# Reshaping a nanobody against a nitrate reductase assembly chaperone

The target was a bacterial chaperone for molybdenum cofactor assembly in nitrate reductase. The site was mostly helical and rich in acidic side chains, with some hydrophobic surface among them.

Target sequence: MSMQQSYHALARLFEYPQEREQLLASYDALSSYLRRSGIESRAHLFGEMLENCTLAELQEDYVARFDFNPAAAPYLGHHLYGDNQKKGGYMIQVKQEYGRHDFDAPGDELPDHLGVLLAFLAHLARRGEDGFRREFIEKLVLPGINKLLGSSIERDPSPWLTLVEAAELLCSADCREEATC

Starting nanobody: DVQLVESGGGLVHPGGSLRLSCAASGRTSIISRTGWFRQAPGKDREFVAAIGRLSGRTYYADSVQGRFTISRDNDKNSVYLQMNSLKPEDTAVYYCAAGVYVRITPAEGEYDYWGRGTQVTVSS

A model of the two together, with the target as the first chain:
């Protein structure tokens, strides 16, 4: 299981769930990569939710957590800047990088959605753009993830939070790779 | 569709050990929970142990807690039951069962696929 596939799988897990088997496959890919890479996470709590819940229950929980809870909504520009004008600049910068790297962002989703950002990281990994990917993570992704995690610590016991934690861990591990001498 | 095949049953003396295996084949990606049930002659089938395919969380009946250990190998689509300190009361046919989703772990109605069973006999 590759880094590209783990970013892709995690991106799929942040989409509105449409098929339970697809969620299971995406979780399996993420979990396998985390295990093989020695990354300890709490994502098994999300795995437990998948074991216990129907698709309809997962859809209801997704809506409750991401659509009706601003503190947990996975839009990094919001967590970084709220509604001030710097959010607009962030959104433009992210969208420009998508264009520069030939990334076709999925659907009608906003460019700062964590799922879209993770799909972009998978795209960069697939193309071997490792230096830029790590710079992009450090400057434009991890700060937002950390704000999202900070705002959610006491208010959101949902297993979906463990996926945000997994994103932080995956991104941090990616940035910590040392250059060989 | 999912097929489950048990192996590893047999005859053992009290205090002995056995390891049961359950190999899953077919559309195994839909399974979220795999477990073991057992049925002694003249008794109802009862829950023994289960493990989450995704979470790895384990569940045990009180009667086997501390003596039996369930484990998994997802790469081989297999689940194992290590049975230690076996007692005559453990004599039963042991069935592997798998569910697509399971809310009430000991409830056999939650499990969608069943193996044929393997005999375990604990006797002097």

Residues are numbered sequentially along each chain, not by an antibody scheme. All structures and changes in binding described here were computed, not measured.

Of the nanobody's three binding loops, CDR1 initially met target Glu21, Glu51 and Asn52. CDR2 lay between target Asp28 and Glu48, while CDR3 reached target Arg20, Glu51, Thr54 and Glu57. Each step made replacements in the running best and was compared with it.

## Step 1: Neighbours in CDR2

Arg53Gly/Leu54Ala was predicted to bind worse, and no reliable pose emerged. Binder Arg53 had formed a salt bridge with target Asp28, while binder Leu54 had rested against target Leu24, Tyr27, Gly47, Leu50 and Glu51. Glycine has no charge and alanine fills little space, so either could have been responsible.

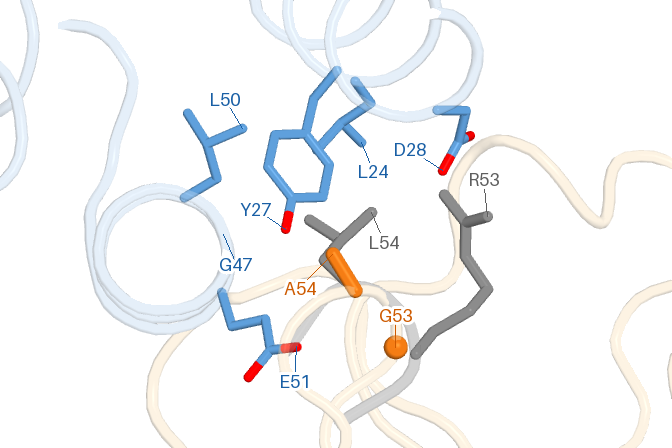
Arg53Gly/Leu54Ala overlaid on the earlier pose near target Tyr27, Asp28 and Glu51, with old side chains gray, new ones orange and target residues blue. The close-ups each come from a single predicted structure, whose polar contacts are dashed; only those that persist from model to model count as bonds in the text.

## Step 2: CDR1

Arg27His left predicted binding about the same and was not kept. The binder's salt bridge to target Glu21 became a hydrogen bond, and binder Ser32 lost its hydrogen bond to the target Glu51 backbone. A polar partner for Glu21 apparently sufficed without a full charge.

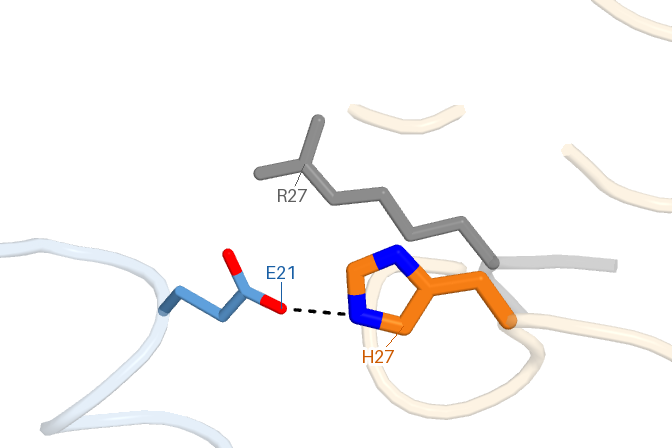
Arg27His beside target Glu21.

## Step 3: CDR2 and CDR3

Arg57Lys/Val100Asp/Ile104Ser gave a predicted gain and became the running best. Binder Asp100 kept valine's backbone hydrogen bond to target Arg20 and added a salt bridge with it. Binder Lys57 preserved the bridge to target Glu48, and position 104 made no lasting contact before or after. The new charge pair was a plausible cause, although no variant isolated it.

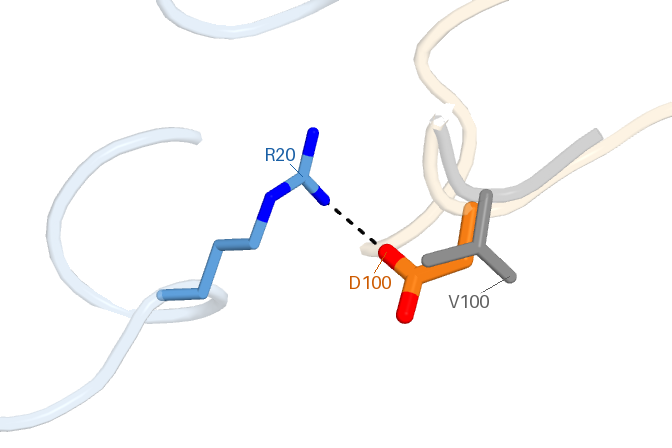
Val100Asp beside target Arg20.

## Step 4: The CDR1 arginines

Arg27Lys/Arg33His brought a large predicted loss, with no dependable model of the complex. Binder Arg27 had paired with target Glu21, and Arg33 had bonded to target Glu51 and Asn52. Histidine is shorter than arginine and mostly neutral. Since position 27 had already tolerated one replacement, suspicion fell more on position 33, without proof.

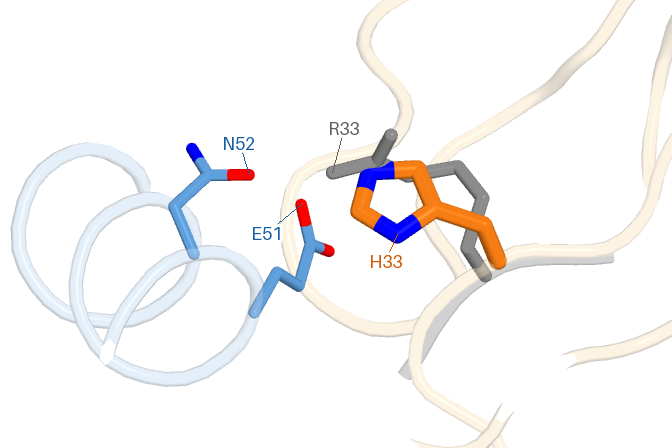
Arg33His near target Glu51 and Asn52.

## Step 5: CDR1 and CDR2

Ile31Thr/Leu54Phe/Lys57Arg was predicted to bind worse. Binder Phe54 extended leucine's packing to target Asp28 but lost the backbone hydrogen bond to target Tyr27. Binder Arg57 no longer held target Glu48, although arginine had done so at the start, suggesting that the bulkier ring had shifted the loop. Binder Thr31 only grazed target Leu24, and a new backbone bond from binder Ile30 to target Arg20 did not compensate.

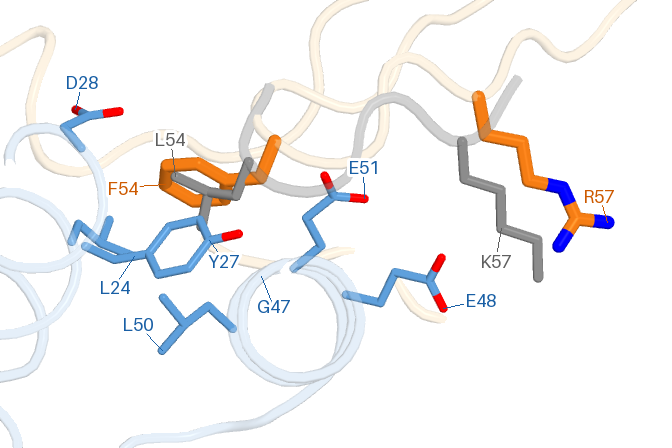
Leu54Phe and Lys57Arg among target Leu24, Tyr27, Asp28, Glu48 and Glu51.

## Step 6: The flanks of CDR2

Gly52Ser/Tyr59Asn was predicted to bind far worse, and its placement was uncertain. Binder Gly52 and Tyr59 had only brushed target Glu51 and Glu48, respectively, so the contacts explained little. These residues may instead have supported the loop's shape.

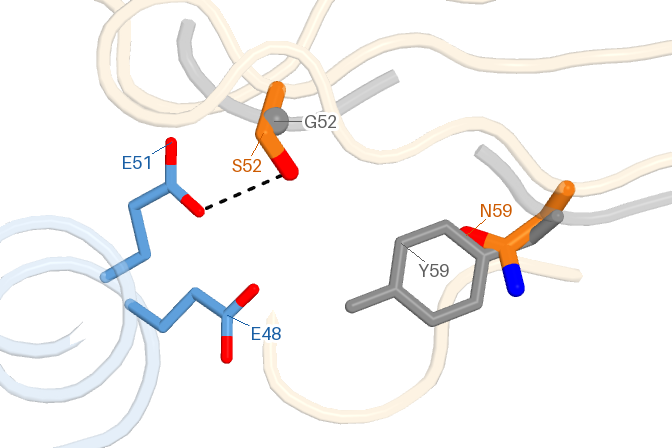
Gly52Ser and Tyr59Asn near target Glu48 and Glu51.

## Step 7: CDR1 and CDR2

Ser32Ile/Leu54Phe/Ser55Val produced a large predicted loss and no trustworthy pose. All three original binder residues had touched target Glu51, and Ser55 had hydrogen-bonded to it through both backbone and side chain. Valine lacks that hydroxyl, and three larger, nonpolar groups may have crowded the carboxylate.

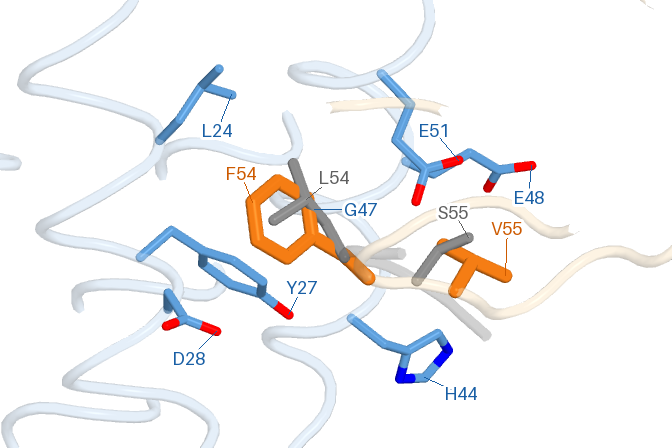
Leu54Phe and Ser55Val near target Tyr27, Glu48 and Glu51.

## Step 8: All three loops

With Arg33Leu/Leu54Pro/Arg103His came a large predicted loss, and the complex could not be modelled reliably. The binder gave up the arginines that had paired with target Glu51 and Glu57. Proline also lacks a backbone NH, a likely drawback where binder Leu54 had made backbone hydrogen bonds to target Tyr27 and Glu51.

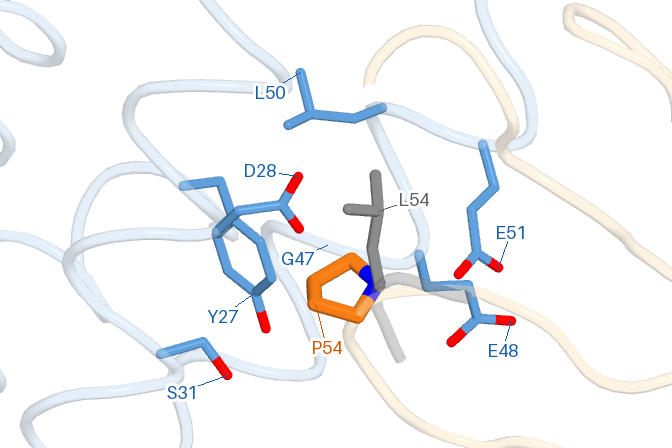
Leu54Pro superposed on the earlier pose near target Tyr27, Leu50 and Glu51.

## Step 9: CDR3

Tyr101Leu was predicted to bind better and was carried forward. The binder's tyrosine had packed only against target Thr54, whereas leucine also met target Arg20, Asn52 and Cys53. The smaller, branched side chain apparently fitted this spot more closely. Binder Arg103 gained a hydrogen bond to the target Asn52 backbone, while binder Val102 lost its backbone bond to target Glu51.

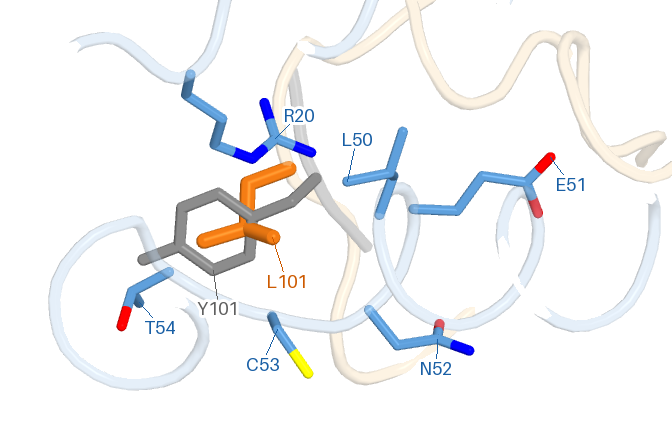
Tyr101Leu among target Arg20, Asn52, Cys53 and Thr54.

## Step 10: Along CDR2

Gly52Ala/Gly56Leu/Lys57Ile was predicted to bind much worse. Binder Ile57 could not keep the salt bridge to target Glu48. Binder Ala52 still skimmed target Glu51, while Leu56 lost glycine's faint contact with it.

The changes spread: binder Arg33 released target Glu51 and Asn52, and binder Leu54 left target Leu24. New contacts from binder Ser32 to target Arg20 and binder Val102 to target Glu51 evidently fell short of replacing them.

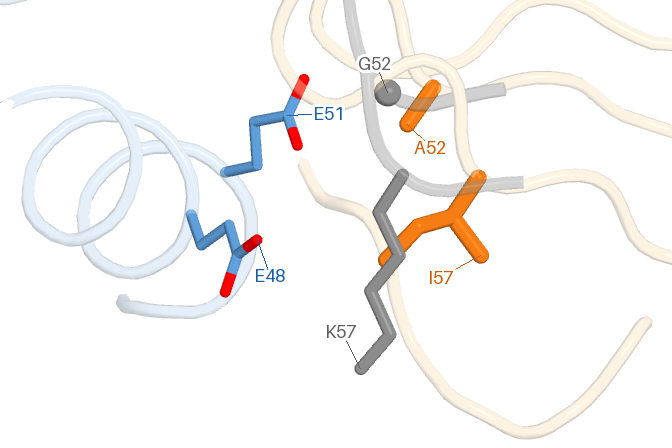
Gly52Ala and Lys57Ile near target Glu48 and Glu51.

## Step 11: CDR3

Thr105Val made essentially no difference to predicted binding, so the running best stayed. Neither of these similarly sized binder side chains had a stable contact with the target.

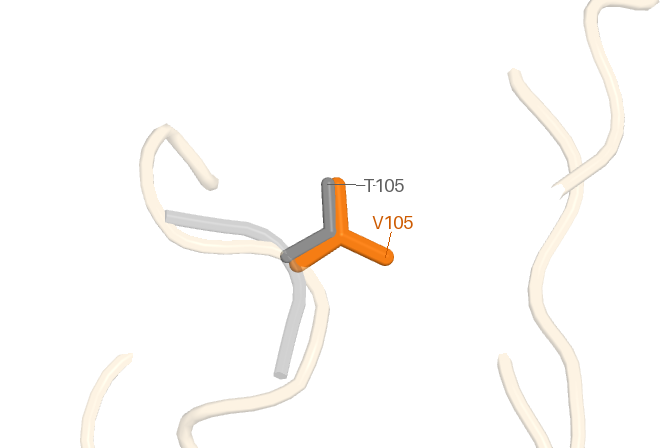
Thr105Val, with no target residue close enough to be drawn.

## Step 12: The charges of CDR2

Arg53Asn/Lys57Asn led to a large predicted loss, leaving the binding mode unresolved. The original binder residues had formed salt bridges with target Asp28 and Glu48. Asparagine can hydrogen-bond, but it probably lacked the reach and charge to stand in at both positions.

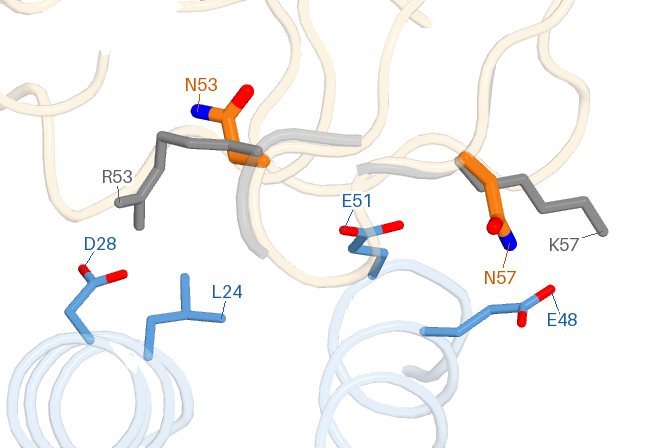
Arg53Asn and Lys57Asn placed on the earlier pose near target Asp28, Glu48 and Glu51.

## Step 13: Small residues in CDR1 and CDR2

Ser29Arg/Ser32Gly/Gly52Glu was predicted to bind far worse and yielded no convincing pose. Binder Ser29 had hydrogen-bonded to target Glu21, while Ser32 and Gly52 had lain by target Glu51. A glutamate so close to Glu51 may have been repelled, though the other replacements could also have mattered.

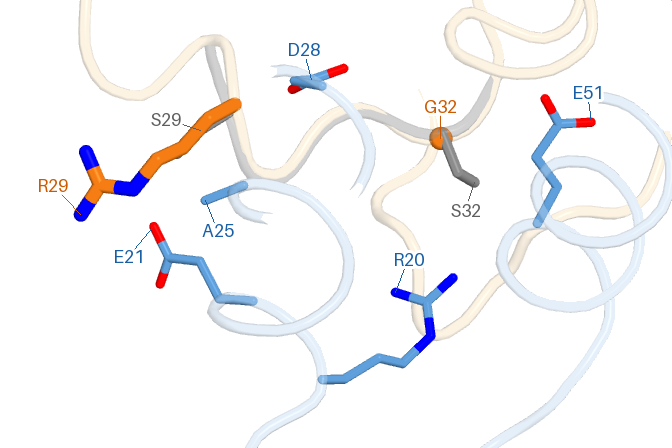
Ser29Arg and Ser32Gly overlaid on the earlier pose near target Arg20, Glu21 and Glu51.

## Step 14: All three loops

For Ser29Phe/Ser55Thr/Leu101Ser, the predicted loss was large and the pose indeterminate. Binder Phe29 had no hydroxyl for target Glu21, and Thr55 added a methyl group where serine had bonded to target Glu51. Binder Ser101 was probably too small to reproduce leucine's packing around target Cys53. These effects could not be separated.

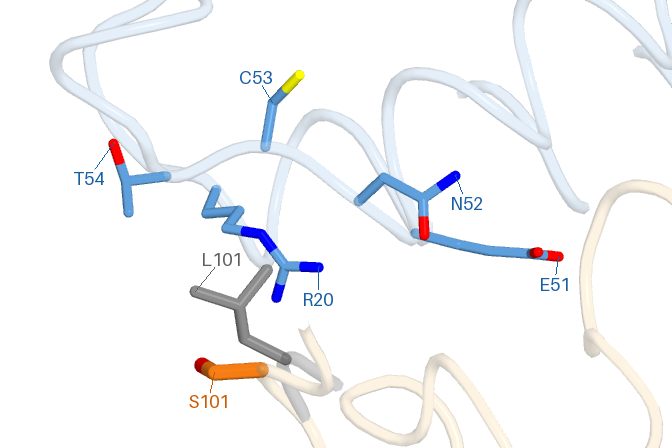
Leu101Ser set on the earlier pose among target Arg20, Asn52, Cys53 and Thr54.

## Step 15: CDR2 and CDR3

Arg53Tyr/Val102His was predicted to bind much worse, with no credible docked arrangement. Binder Val102 had made only glancing contact with target Glu51 and Asn52, but Arg53 had held target Asp28. Every variant that removed this arginine lost in the predictions, which suggested its charge mattered, although each carried a second replacement.

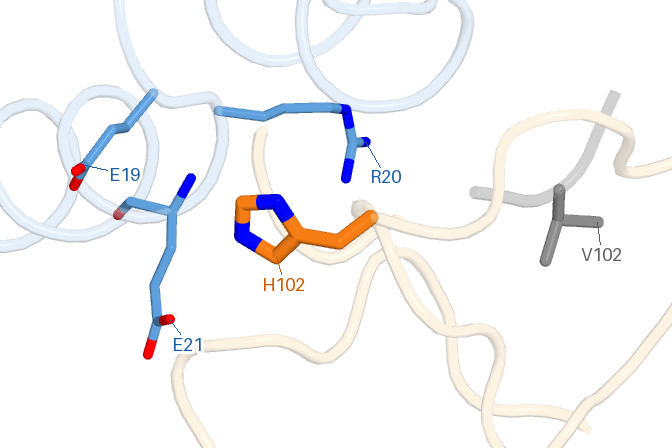
Val102His superposed on the earlier pose near target Glu19, Arg20 and Glu21.

## Step 16: CDR1 and CDR3

Ser32Ala/Arg103Ser gave a large predicted loss. Binder Ala32 still packed against target Glu51. Binder Ser103, however, merely brushed target Asn52, whereas arginine had bonded to that residue's backbone and paired with target Glu57. This seemed the likelier cause, though a salt bridge from the binder's framework Asp75 to target Arg36 also disappeared.

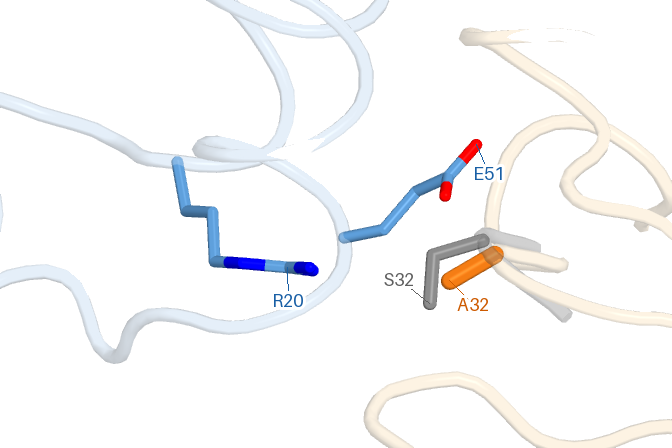
Ser32Ala near target Arg20 and Glu51.

## Step 17: CDR2 and CDR3

Leu54Tyr/Glu108Leu was predicted to bind far worse, and no pose could be assigned with confidence. Binder Glu108 had made no persistent contact, which pointed toward position 54. Tyrosine may have been too bulky for the space leucine had occupied beside target Tyr27 and Leu50.

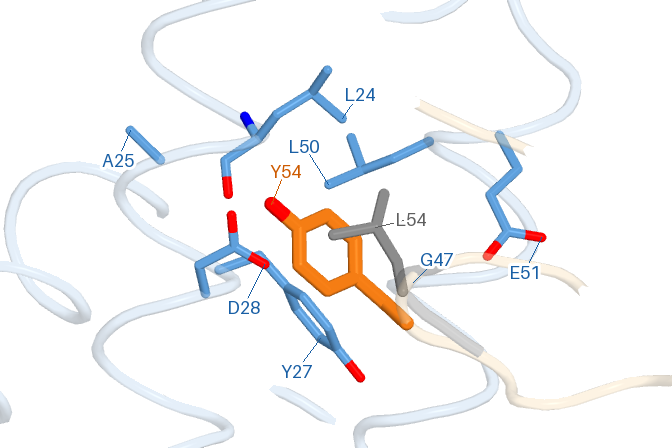
Leu54Tyr placed on the earlier pose among target Leu24, Tyr27, Leu50 and Glu51.

## Step 18: CDR1 and CDR3

Ser32Thr/Thr105Val delivered a predicted gain and became the running best. Binder Thr32 kept serine's packing against target Glu51 and also reached target Leu24, presumably through its added methyl group. Binder Val105 remained out of contact and had been neutral alone in step 11, making Thr32 the probable source. The gain came even though binder Leu54 lost contact with target Leu24 and binder Asp100 lost its backbone bond to target Arg20.

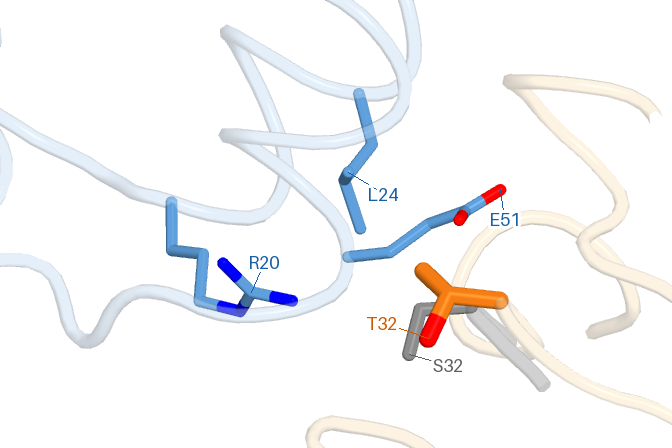
Ser32Thr among target Arg20, Leu24 and Glu51.

## The resulting nanobody

The best design overall carried Ser32Thr/Arg57Lys/Val100Asp/Tyr101Leu/Ile104Ser/Thr105Val. It was predicted to bind far better than the starting nanobody, with a confidently modelled interface.

Final sequence: DVQLVESGGGLVHPGGSLRLSCAASGRTSIITRTGWFRQAPGKDREFVAAIGRLSGKTYYADSVQGRFTISRDNDKNSVYLQMNSLKPEDTAVYYCAAGDLVRSVPAEGEYDYWGRGTQVTVSS

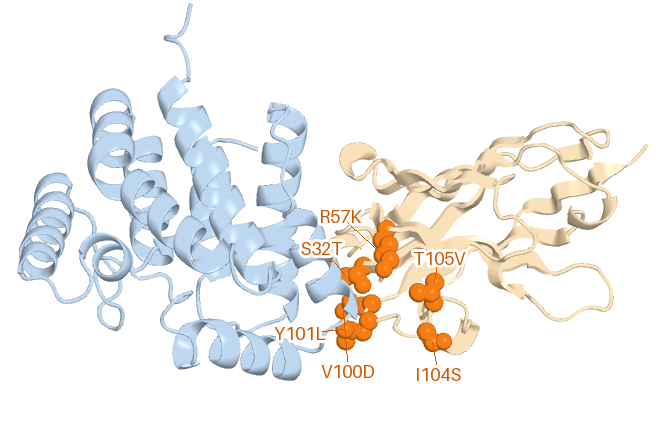
The whole final complex, with the target pale blue, the binder pale orange and the side chains that differ from the start as orange spheres.

## What this target wants from a binder

The predictions favored long, positive side chains facing the target's acids: binder Arg33 at Glu51, Arg53 at Asp28, Lys57 at Glu48 and Arg103 at Glu57. Target Glu21 accepted arginine or histidine at binder position 27, alongside Ser29. The basic residues were matched in reverse, with binder Asp100 at target Arg20 and framework Asp75 at target Arg35.

For packing, the predictions favored moderate size: binder Leu54 against target Tyr27 and Leu50, Leu101 against target Cys53 and Thr54, and Thr32 against target Leu24. Target Glu51 was the hub, also receiving hydrogen bonds from the CDR2 backbone and binder Ser55.

The changes to avoid were neutralizing binder positions 33, 53, 57 or 103, putting alanine, proline or an aromatic ring at 54, and enlarging Gly52 or Ser55. These appeared only in combinations, so the warning against any one of them remained an inference.